# Side-chain substitutions in a minibinder against a RelE/ParE family toxin

The target is a type II toxin-antitoxin system RelE/ParE family toxin from Streptomyces.

Target sequence: MTEEEPWAVRLSPQAAKTLAELPGPARETVRDVLDIAVRSPWGWPQWNAGDPEGQDVRAASVGQLSVVYVVNRLTRRLSVLGIVWLG

Starting binder sequence: NGVVSEEYRKALEEVIKEKRKEGRVSPYLGRILYALVMLSGSNAFAADTIEILSQPGVTNKEVLEYLKEKHPDIIDAEFAEDLLETAEANQ

This is the structural model for those sequences.
């Protein structure tokens, strides 16, 4: 846990489009889950729990919203692969 | 967004497994592409991903360049560069 080296967030074009189309409350939820993710990149569950080598692909889910990202520990980036909104 | 057919999902898993054995495409990139395909819900993207991954000797860069050209709405130039860095860093 270090305040000097924050994790950067990058969005896929698909995730960025989804984010722009979300209702305001859902967009705030995306921000909240990513704020948690940058402080604890592996704190959200693994996207594919059955893949023993897939530990860096995480799924942050709150209610009807899921944000799927990959952790790149060498470049300190979270690359958001997609955002799913079921609402 | 739609849902990727089970036939394409299975084919994608198989080609990723074979590329892992070949060692030219990072297993990390394979997992990222699987997630991107499923999240896109696009059978066209799934099919093109399977096609490029089926090419013998294909590299991380070649895969990403192909998909960027065919599907810039899913992988644009900036994101392709990000994914390439991730794949190369995690080989």
């Amino acid at each position: 846990m270090t305040e000097e080296e924050p994790w950067a967030v990058r969005l896929s074009p698909q995730a960025a489009k989804t984010l722009a189309e979300l209702p305001g409350p859902a967009r705030e939820t995306v921000r909240d889950v990513l704020d948690i993710a940058v402080r604890s990149p592996w704190g959200w569950p693994q996207w594919n729990a059955g893949d023993p080598e897939g530990q860096d692909v995480r799924a942050a889910s709150v209610g009807q919203l899921s944000v799927v990202y990959v952790v790149n520990r060498l470049t300190r980036r979270l690359s958001v692969l997609g955002i799913v909104w079921l609402g | 967004n739609g849902v990727v057919s089970e036939e394409y999902r299975k084919a994608l898993e198989e080609v990723i497994k074979e590329k892992r054995k070949e060692g030219r495409v990072s297993p990390y990139l394979g997992r990222i592409l699987y997630a991107l395909v499923m999240l896109s819900g696009s059978n066209a993207f799934a099919a093109d991903t399977i096609e490029i991954l089926s090419q013998p000797g294909v590299t991380n860069k070649e895969v990403l360049e192909y998909l960027k050209e065919k599907h810039p709405d899913i992988i644009d130039a900036e994101f392709a560069e990000d994914l390439l860095e991730t794949a190369e860093a995690n080989q």

All structures and binding outcomes described here are computed predictions, not measurements.

## Helices 2 and 5

Round 1 makes two binder substitutions, S40N and D82R. S40 grazes target Q14, while D82 contacts target R10, forms a salt bridge with R77 and hydrogen-bonds to S79. Carrying both, the binder is predicted to interact far more weakly than the starting design. No reliable pose emerges. Charge repulsion from the target's arginines is plausible, but the two substitutions cannot be judged separately.

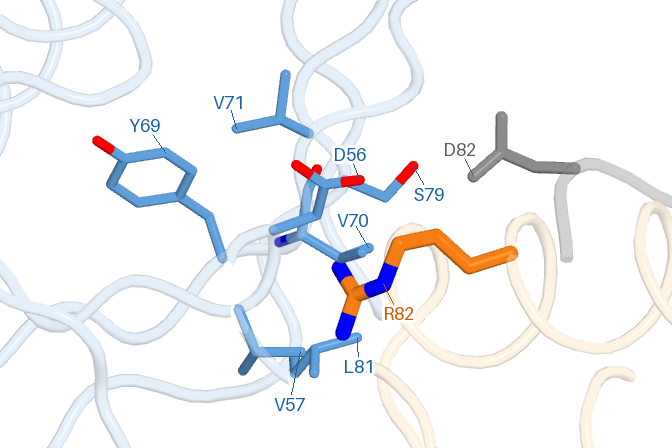
D82R overlaid on the earlier pose, with the old side chain gray, the new one orange and target residues, including V70, S79 and L81, blue. In every panel, a dashed line is a polar contact in that particular model; some don't hold up in repeat predictions, and the text doesn't count them.

Round 2 combines A35W, at an alanine resting on target W47, with S40R. The pair seems strongly unfavorable to predicted binding. R40 still only brushes target Q14. W35 reaches target W47, V57 and L81, but binder Y34 and M38 lose W47, suggesting that the large ring displaces its neighbors.

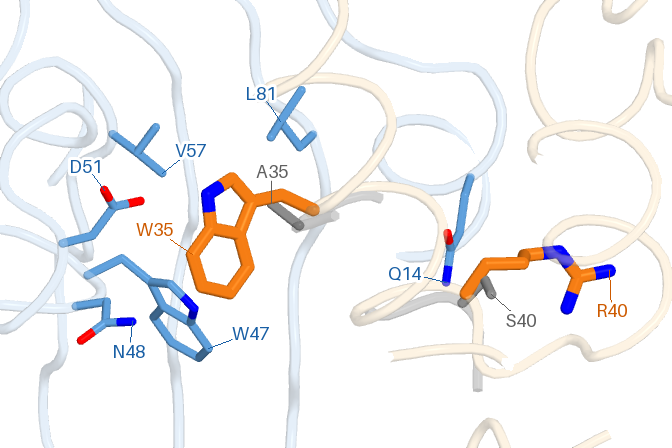
A35W and S40R with target Q14, W47, V57 and L81.

Round 3 tries F79H, where the phenylalanine lies across target L11, S12, P13, S79 and L81. The predicted advantage goes to the starting design. Histidine keeps only S12 and P13, probably because a smaller, more polar ring suits the leucines poorly.

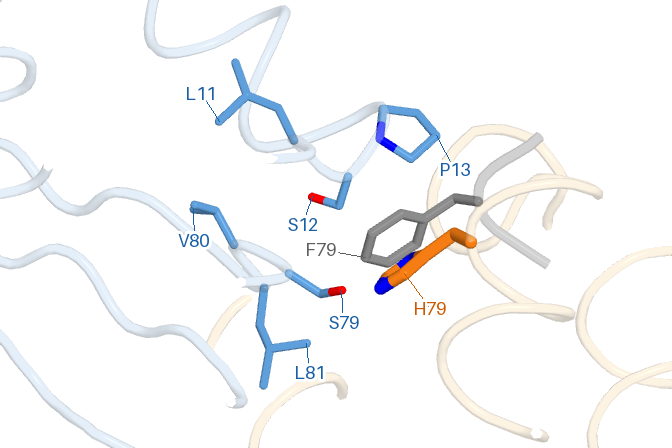
F79H with target L11, S12, P13 and L81.

## Along helix 2

Round 4 introduces L39M at a leucine touching target V68 and L81. With methionine, the modelled interaction is weaker than that of the starting design. M39 keeps V68 but trades L81 for target G82, so an unbranched chain may fill this space less well.

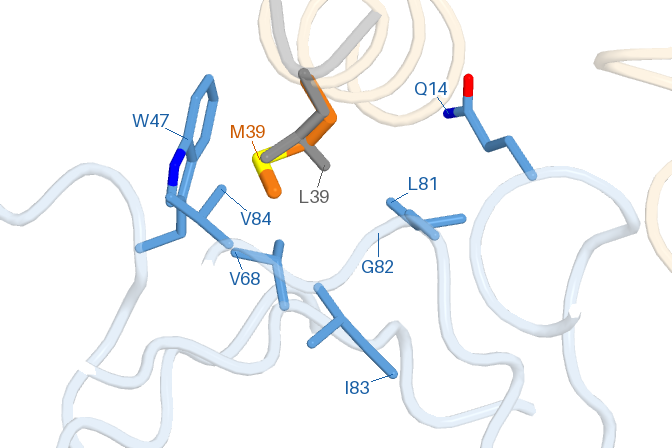
L39M with target V68, L81 and G82.

Round 5 tests L36E, replacing another leucine that leans on target L81. The substitution appears highly unfavorable to predicted binding, and the variant cannot be placed with confidence. The likely cost is burying a charge against a hydrophobic side chain.

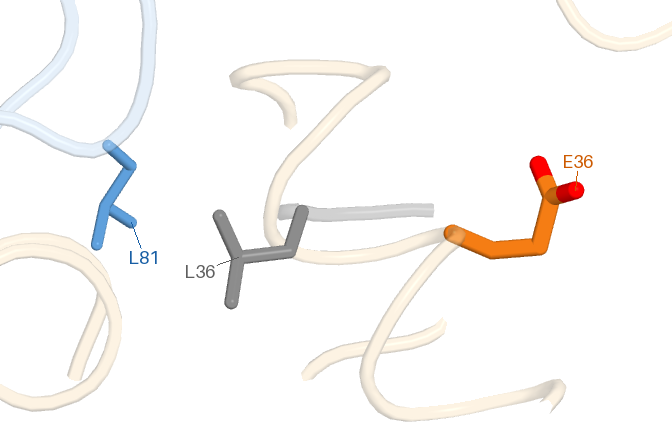
L36E overlaid on the earlier pose, beside target L81.

Round 6 makes R31H. The arginine lies against target E53, forming a salt bridge and a hydrogen bond to its backbone. In computed binding, the starting design comes out ahead. Histidine keeps the backbone bond, hydrogen-bonds to target D51 and touches G54, but lacks the salt bridge. Its rigid ring may sit awkwardly against this loop.

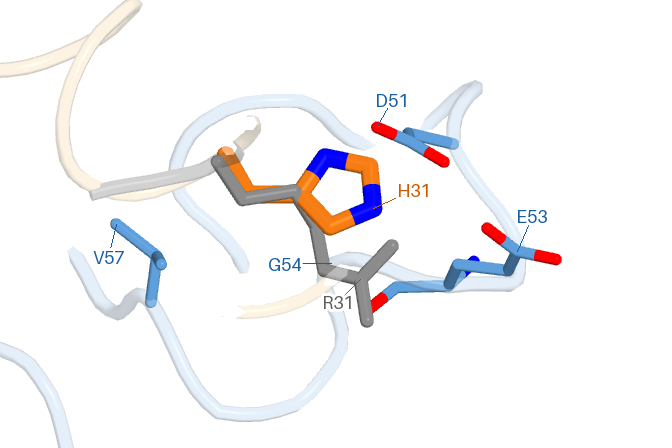
R31H with target D51, E53 and G54.

Round 7 tries Y28L, where tyrosine contacts target D56 and V70 and hydrogen-bonds to the V71 backbone. Carrying leucine, the binder has a stronger predicted interaction, and this variant becomes the best design so far. L28 keeps D56 and V70 without the hydrogen bond. Binder R20 and P27 now pack against target E53, while binder R31 exchanges its bond to the E53 backbone for a salt bridge with target D51. The smaller residue perhaps lets the helix settle differently.

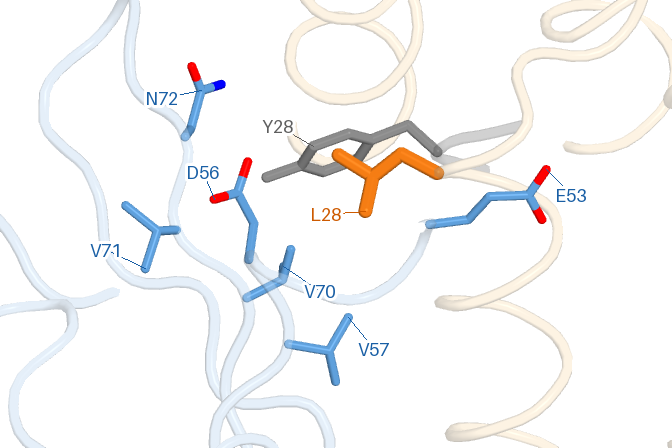
Y28L with target D56, V70 and V71.

Round 8 places L39N in this new background, at the leucine against target V68 and L81. It seems severely unfavorable to modelled binding. Asparagine retains only V68. Like methionine it loses L81, and its polar amide probably adds a penalty for shedding water.

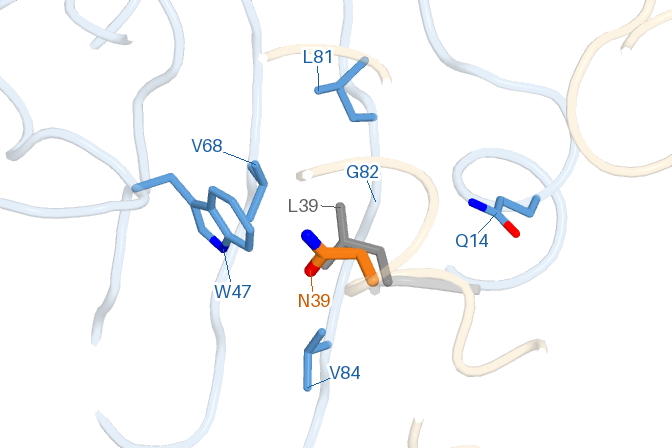
L39N with target V68, L81 and V84.

## The center and rim of the interface

Round 9 pairs I32V with L83Y. I32 contacts target V70 and L81, whereas L83 scarcely reaches L81. The prediction favors the best design so far by a wide margin. Y83 meets target V70 and hydrogen-bonds to S79, but V32 loses L81, and binder P27, L28 and F79 lose target E53, V70 and P13, respectively. Such scattered losses suggest that the whole binder shifts.

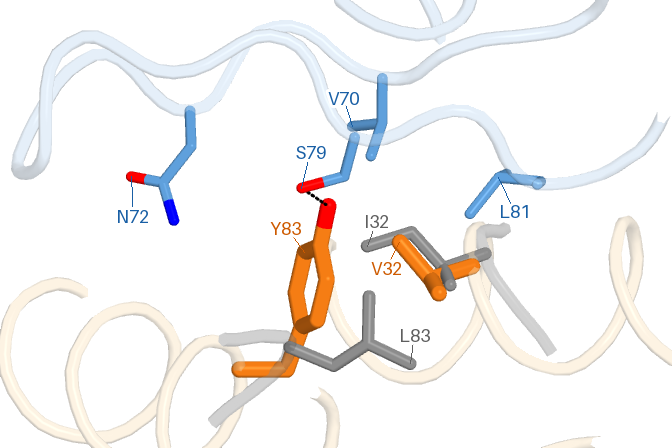
I32V and L83Y with target V70, S79 and L81.

Round 10 makes T86S, at a threonine that touches target V70 and hydrogen-bonds to N72. With serine, the predicted interaction roughly matches that of the best design so far, which stays unchanged. S86 loses V70 but keeps the N72 bond, and binder F79 gains target V80. The hydroxyl apparently matters more than the methyl group.

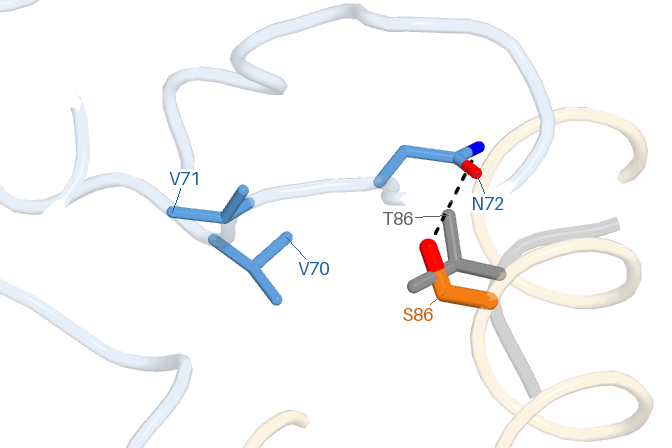
T86S with target V70, V71 and N72.

Round 11 combines R20Y and Y34R. R20 forms a salt bridge with target E53, and Y34 rests on target W47. Together the substitutions appear unfavorable to computed binding. R34 pairs with target D51 but leaves W47, Y20 hardly reaches E53, and binder R31 loses target G54. The new salt bridge presumably cannot repay these losses.

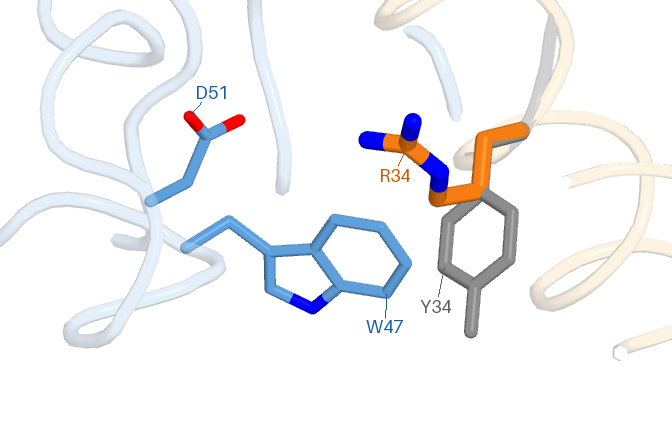
Y34R with target W47 and D51.

Round 12 joins R31H to I74H. R31 now lies along target D51, E53 and G54, with a salt bridge to D51, and I74 touches target Q14. The best design so far holds the predicted advantage. H31 hydrogen-bonds to D51 instead, and H74 keeps Q14. The backbone of binder D73 gains a bond to Q14, while binder M38 loses target W47. The result agrees with round 6, although I74H may contribute.

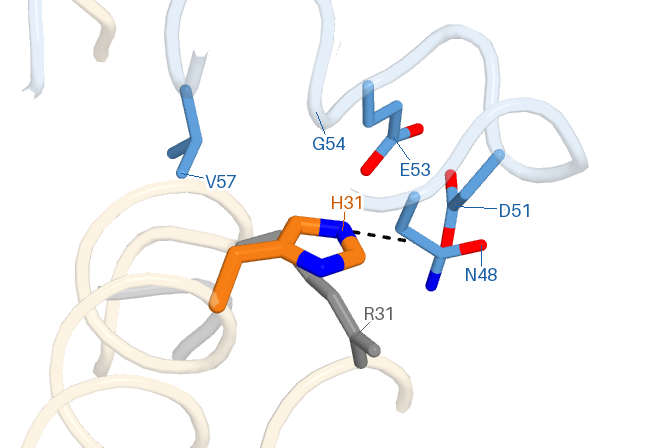
R31H with target N48, D51, E53 and G54.

## Helix 5 and its surroundings

Round 13 introduces E65K and E85I. E65, in helix 4, has no lasting target contact, and E85 forms a salt bridge with target R77. Carrying both, the binder is expected to bind more strongly, and the pair enters the best design so far. K65 still makes no steady contact, while I85 packs against target L74 and T75. Binder D73 gains a backbone-to-backbone hydrogen bond with target Q14, and binder F79 gains target V80. Nonpolar packing may outweigh the salt bridge, though an electrostatic contribution from E65K cannot be excluded.

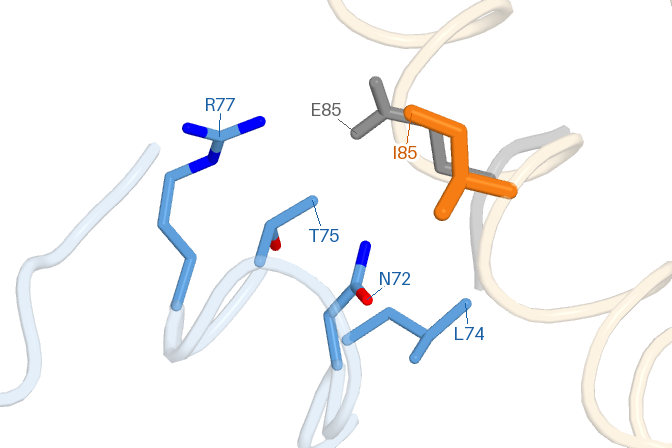
E85I with target L74, T75 and R77.

Round 14 tests I74M with F79Y. I74 touches target Q14, and F79 spans target R10, L11, S12, S79, V80 and L81. The combination seems very unfavorable to predicted binding. M74 keeps Q14, but binder D73 loses its bond there. Y79 reaches target P13 and hydrogen-bonds to the V80 backbone while leaving S79 and L81. Accommodating the hydroxyl may pull the ring off that strand.

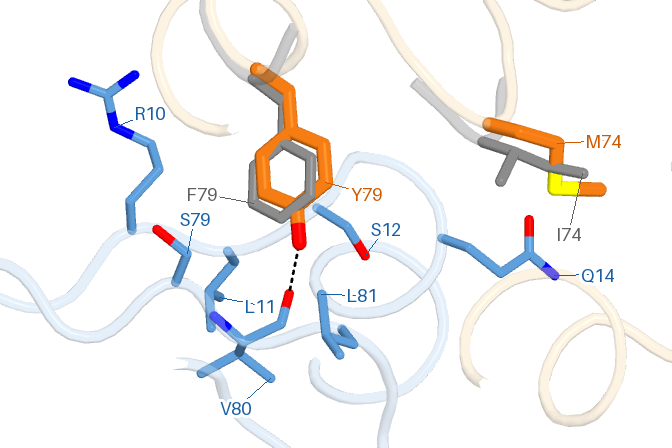
F79Y and I74M with target L11, Q14, V80 and L81.

Round 15 makes L83F, at a leucine that only skims target V70 and L81. The computed comparison goes heavily to the best design so far. F83 packs against L81, binder E78 pairs with target R10, and binder D82 presses against target R77. However, binder F79 loses target V80 and L81, and binder D73 loses its bond to target Q14. The added ring probably crowds F79 out of place.

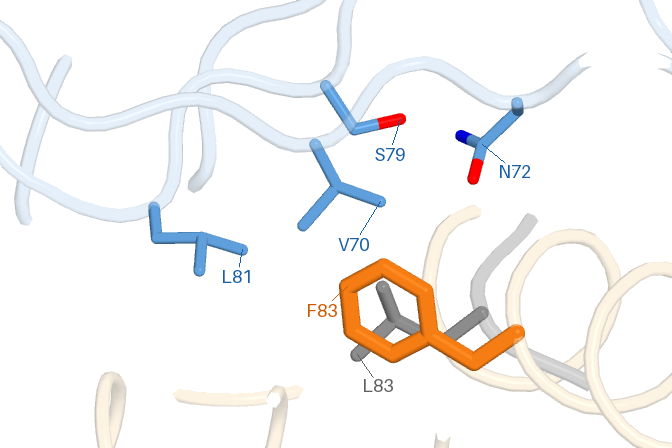
L83F with target V70, S79 and L81.

## Helix 2 against the target's strands and loops

Round 16 tries I32V alone, shortening the side chain that meets target V70 and L81. With valine, the modelled interaction is about as strong as that of the best design so far, and isoleucine is retained. Both contacts survive. This points to L83Y as the likelier cause of the loss in round 9, consistent with L83F.

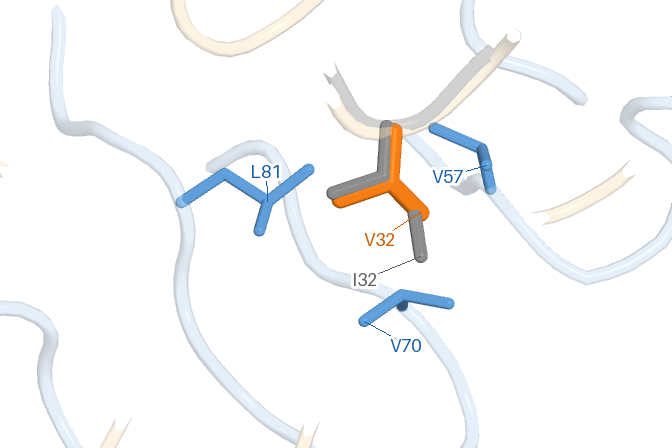
I32V with target V57, V70 and L81.

Round 17 combines A35Y and D73Y. A35 sits on target W47, and D73 bonds backbone to backbone with target Q14. These substitutions appear to harm predicted binding greatly. Y35 contacts target W47 and V57 and hydrogen-bonds to N48 and D51, while Y73 loses the backbone bond and merely brushes target P13 and Q14. Bulk at binder position 35 is again suspect, but it is never tested alone.

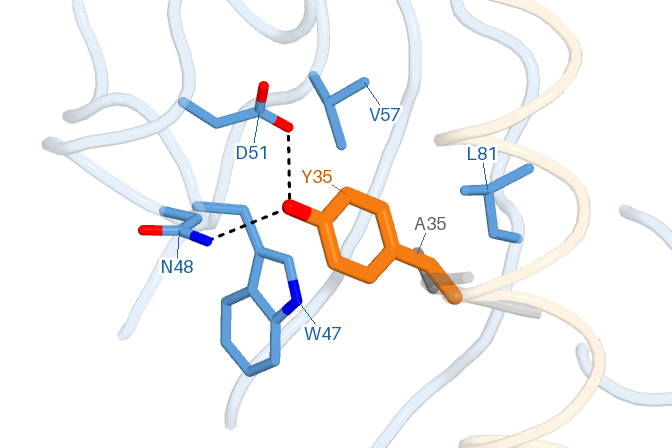
A35Y with target W47, N48, D51 and V57.

Round 18 makes R31S, replacing the arginine that lies along target D51, E53 and G54 and forms a salt bridge with D51. The predicted advantage goes to the variant, which becomes the best design so far. Serine hydrogen-bonds to D51 and the G54 backbone, and binder R20 moves its salt bridge from E53 to D51. Since histidine also bonds to D51, the difference may be size: serine could fit close to the loop and leave room for R20.

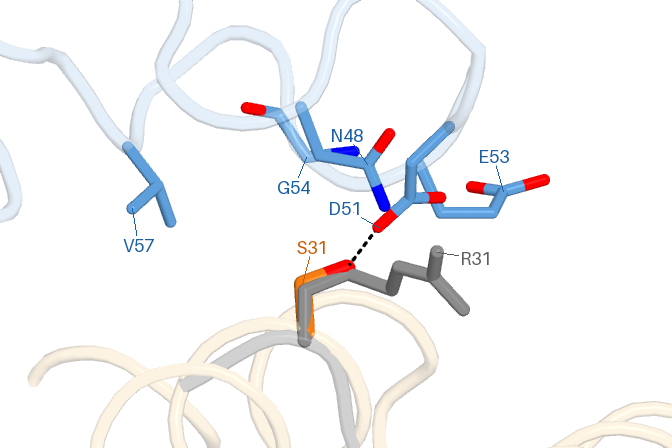
R31S with target D51, E53 and G54.

Round 19 tests L39I at the leucine contacting target V68 and L81. Carrying isoleucine, the binder about equals the best design so far in predicted strength, and leucine stays. I39 keeps both contacts and adds target G82. Unlike methionine and asparagine it preserves L81, which probably explains the tolerance.

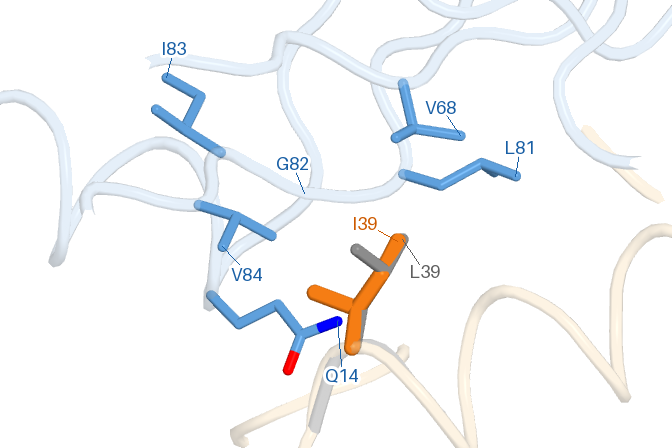
L39I with target V68, L81 and G82.

## The whole interface

The best design overall carries Y28L, R31S, E65K and E85I. It is predicted to bind far better than the starting design, and its interface is modelled with confidence.

Final binder sequence: NGVVSEEYRKALEEVIKEKRKEGRVSPLLGSILYALVMLSGSNAFAADTIEILSQPGVTNKEVLKYLKEKHPDIIDAEFAEDLLITAEANQ

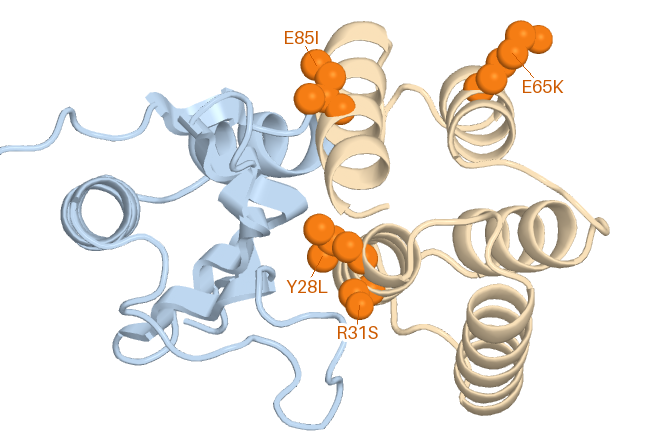
The final complex, with the target pale blue, the binder pale orange and side chains that differ from the start as orange spheres.

The predictions favor a hydrophobic center over target V68, V70 and L81. Branched aliphatic side chains at binder positions 28, 32, 36 and 39 supply it, with valine tolerated at 32 and isoleucine at 39. Phenylalanine at binder position 79 links target L81 to the stretch from R10 to P13, while binder Y34, a small A35 and M38 cover target W47.

At the rim, the predictions favor binder S31 and R20 facing the acidic loop around target D51 and E53. Helix 5 offers aspartate at 82 to target R77 and S79, a hydroxyl at 86 to target N72, and isoleucine at 85, tested only alongside K65, to target L74 and T75.

The predictions disfavor charged or polar residues at binder positions 36 and 39, methionine at 39, histidine at 31 or 79, and aromatic rings at 83. Paired substitutions also cast doubt on large rings at 35, tyrosine at 79 and arginine at 82. On this surface, a larger side chain's new contacts seldom seem worth disturbing the packing of its neighbors.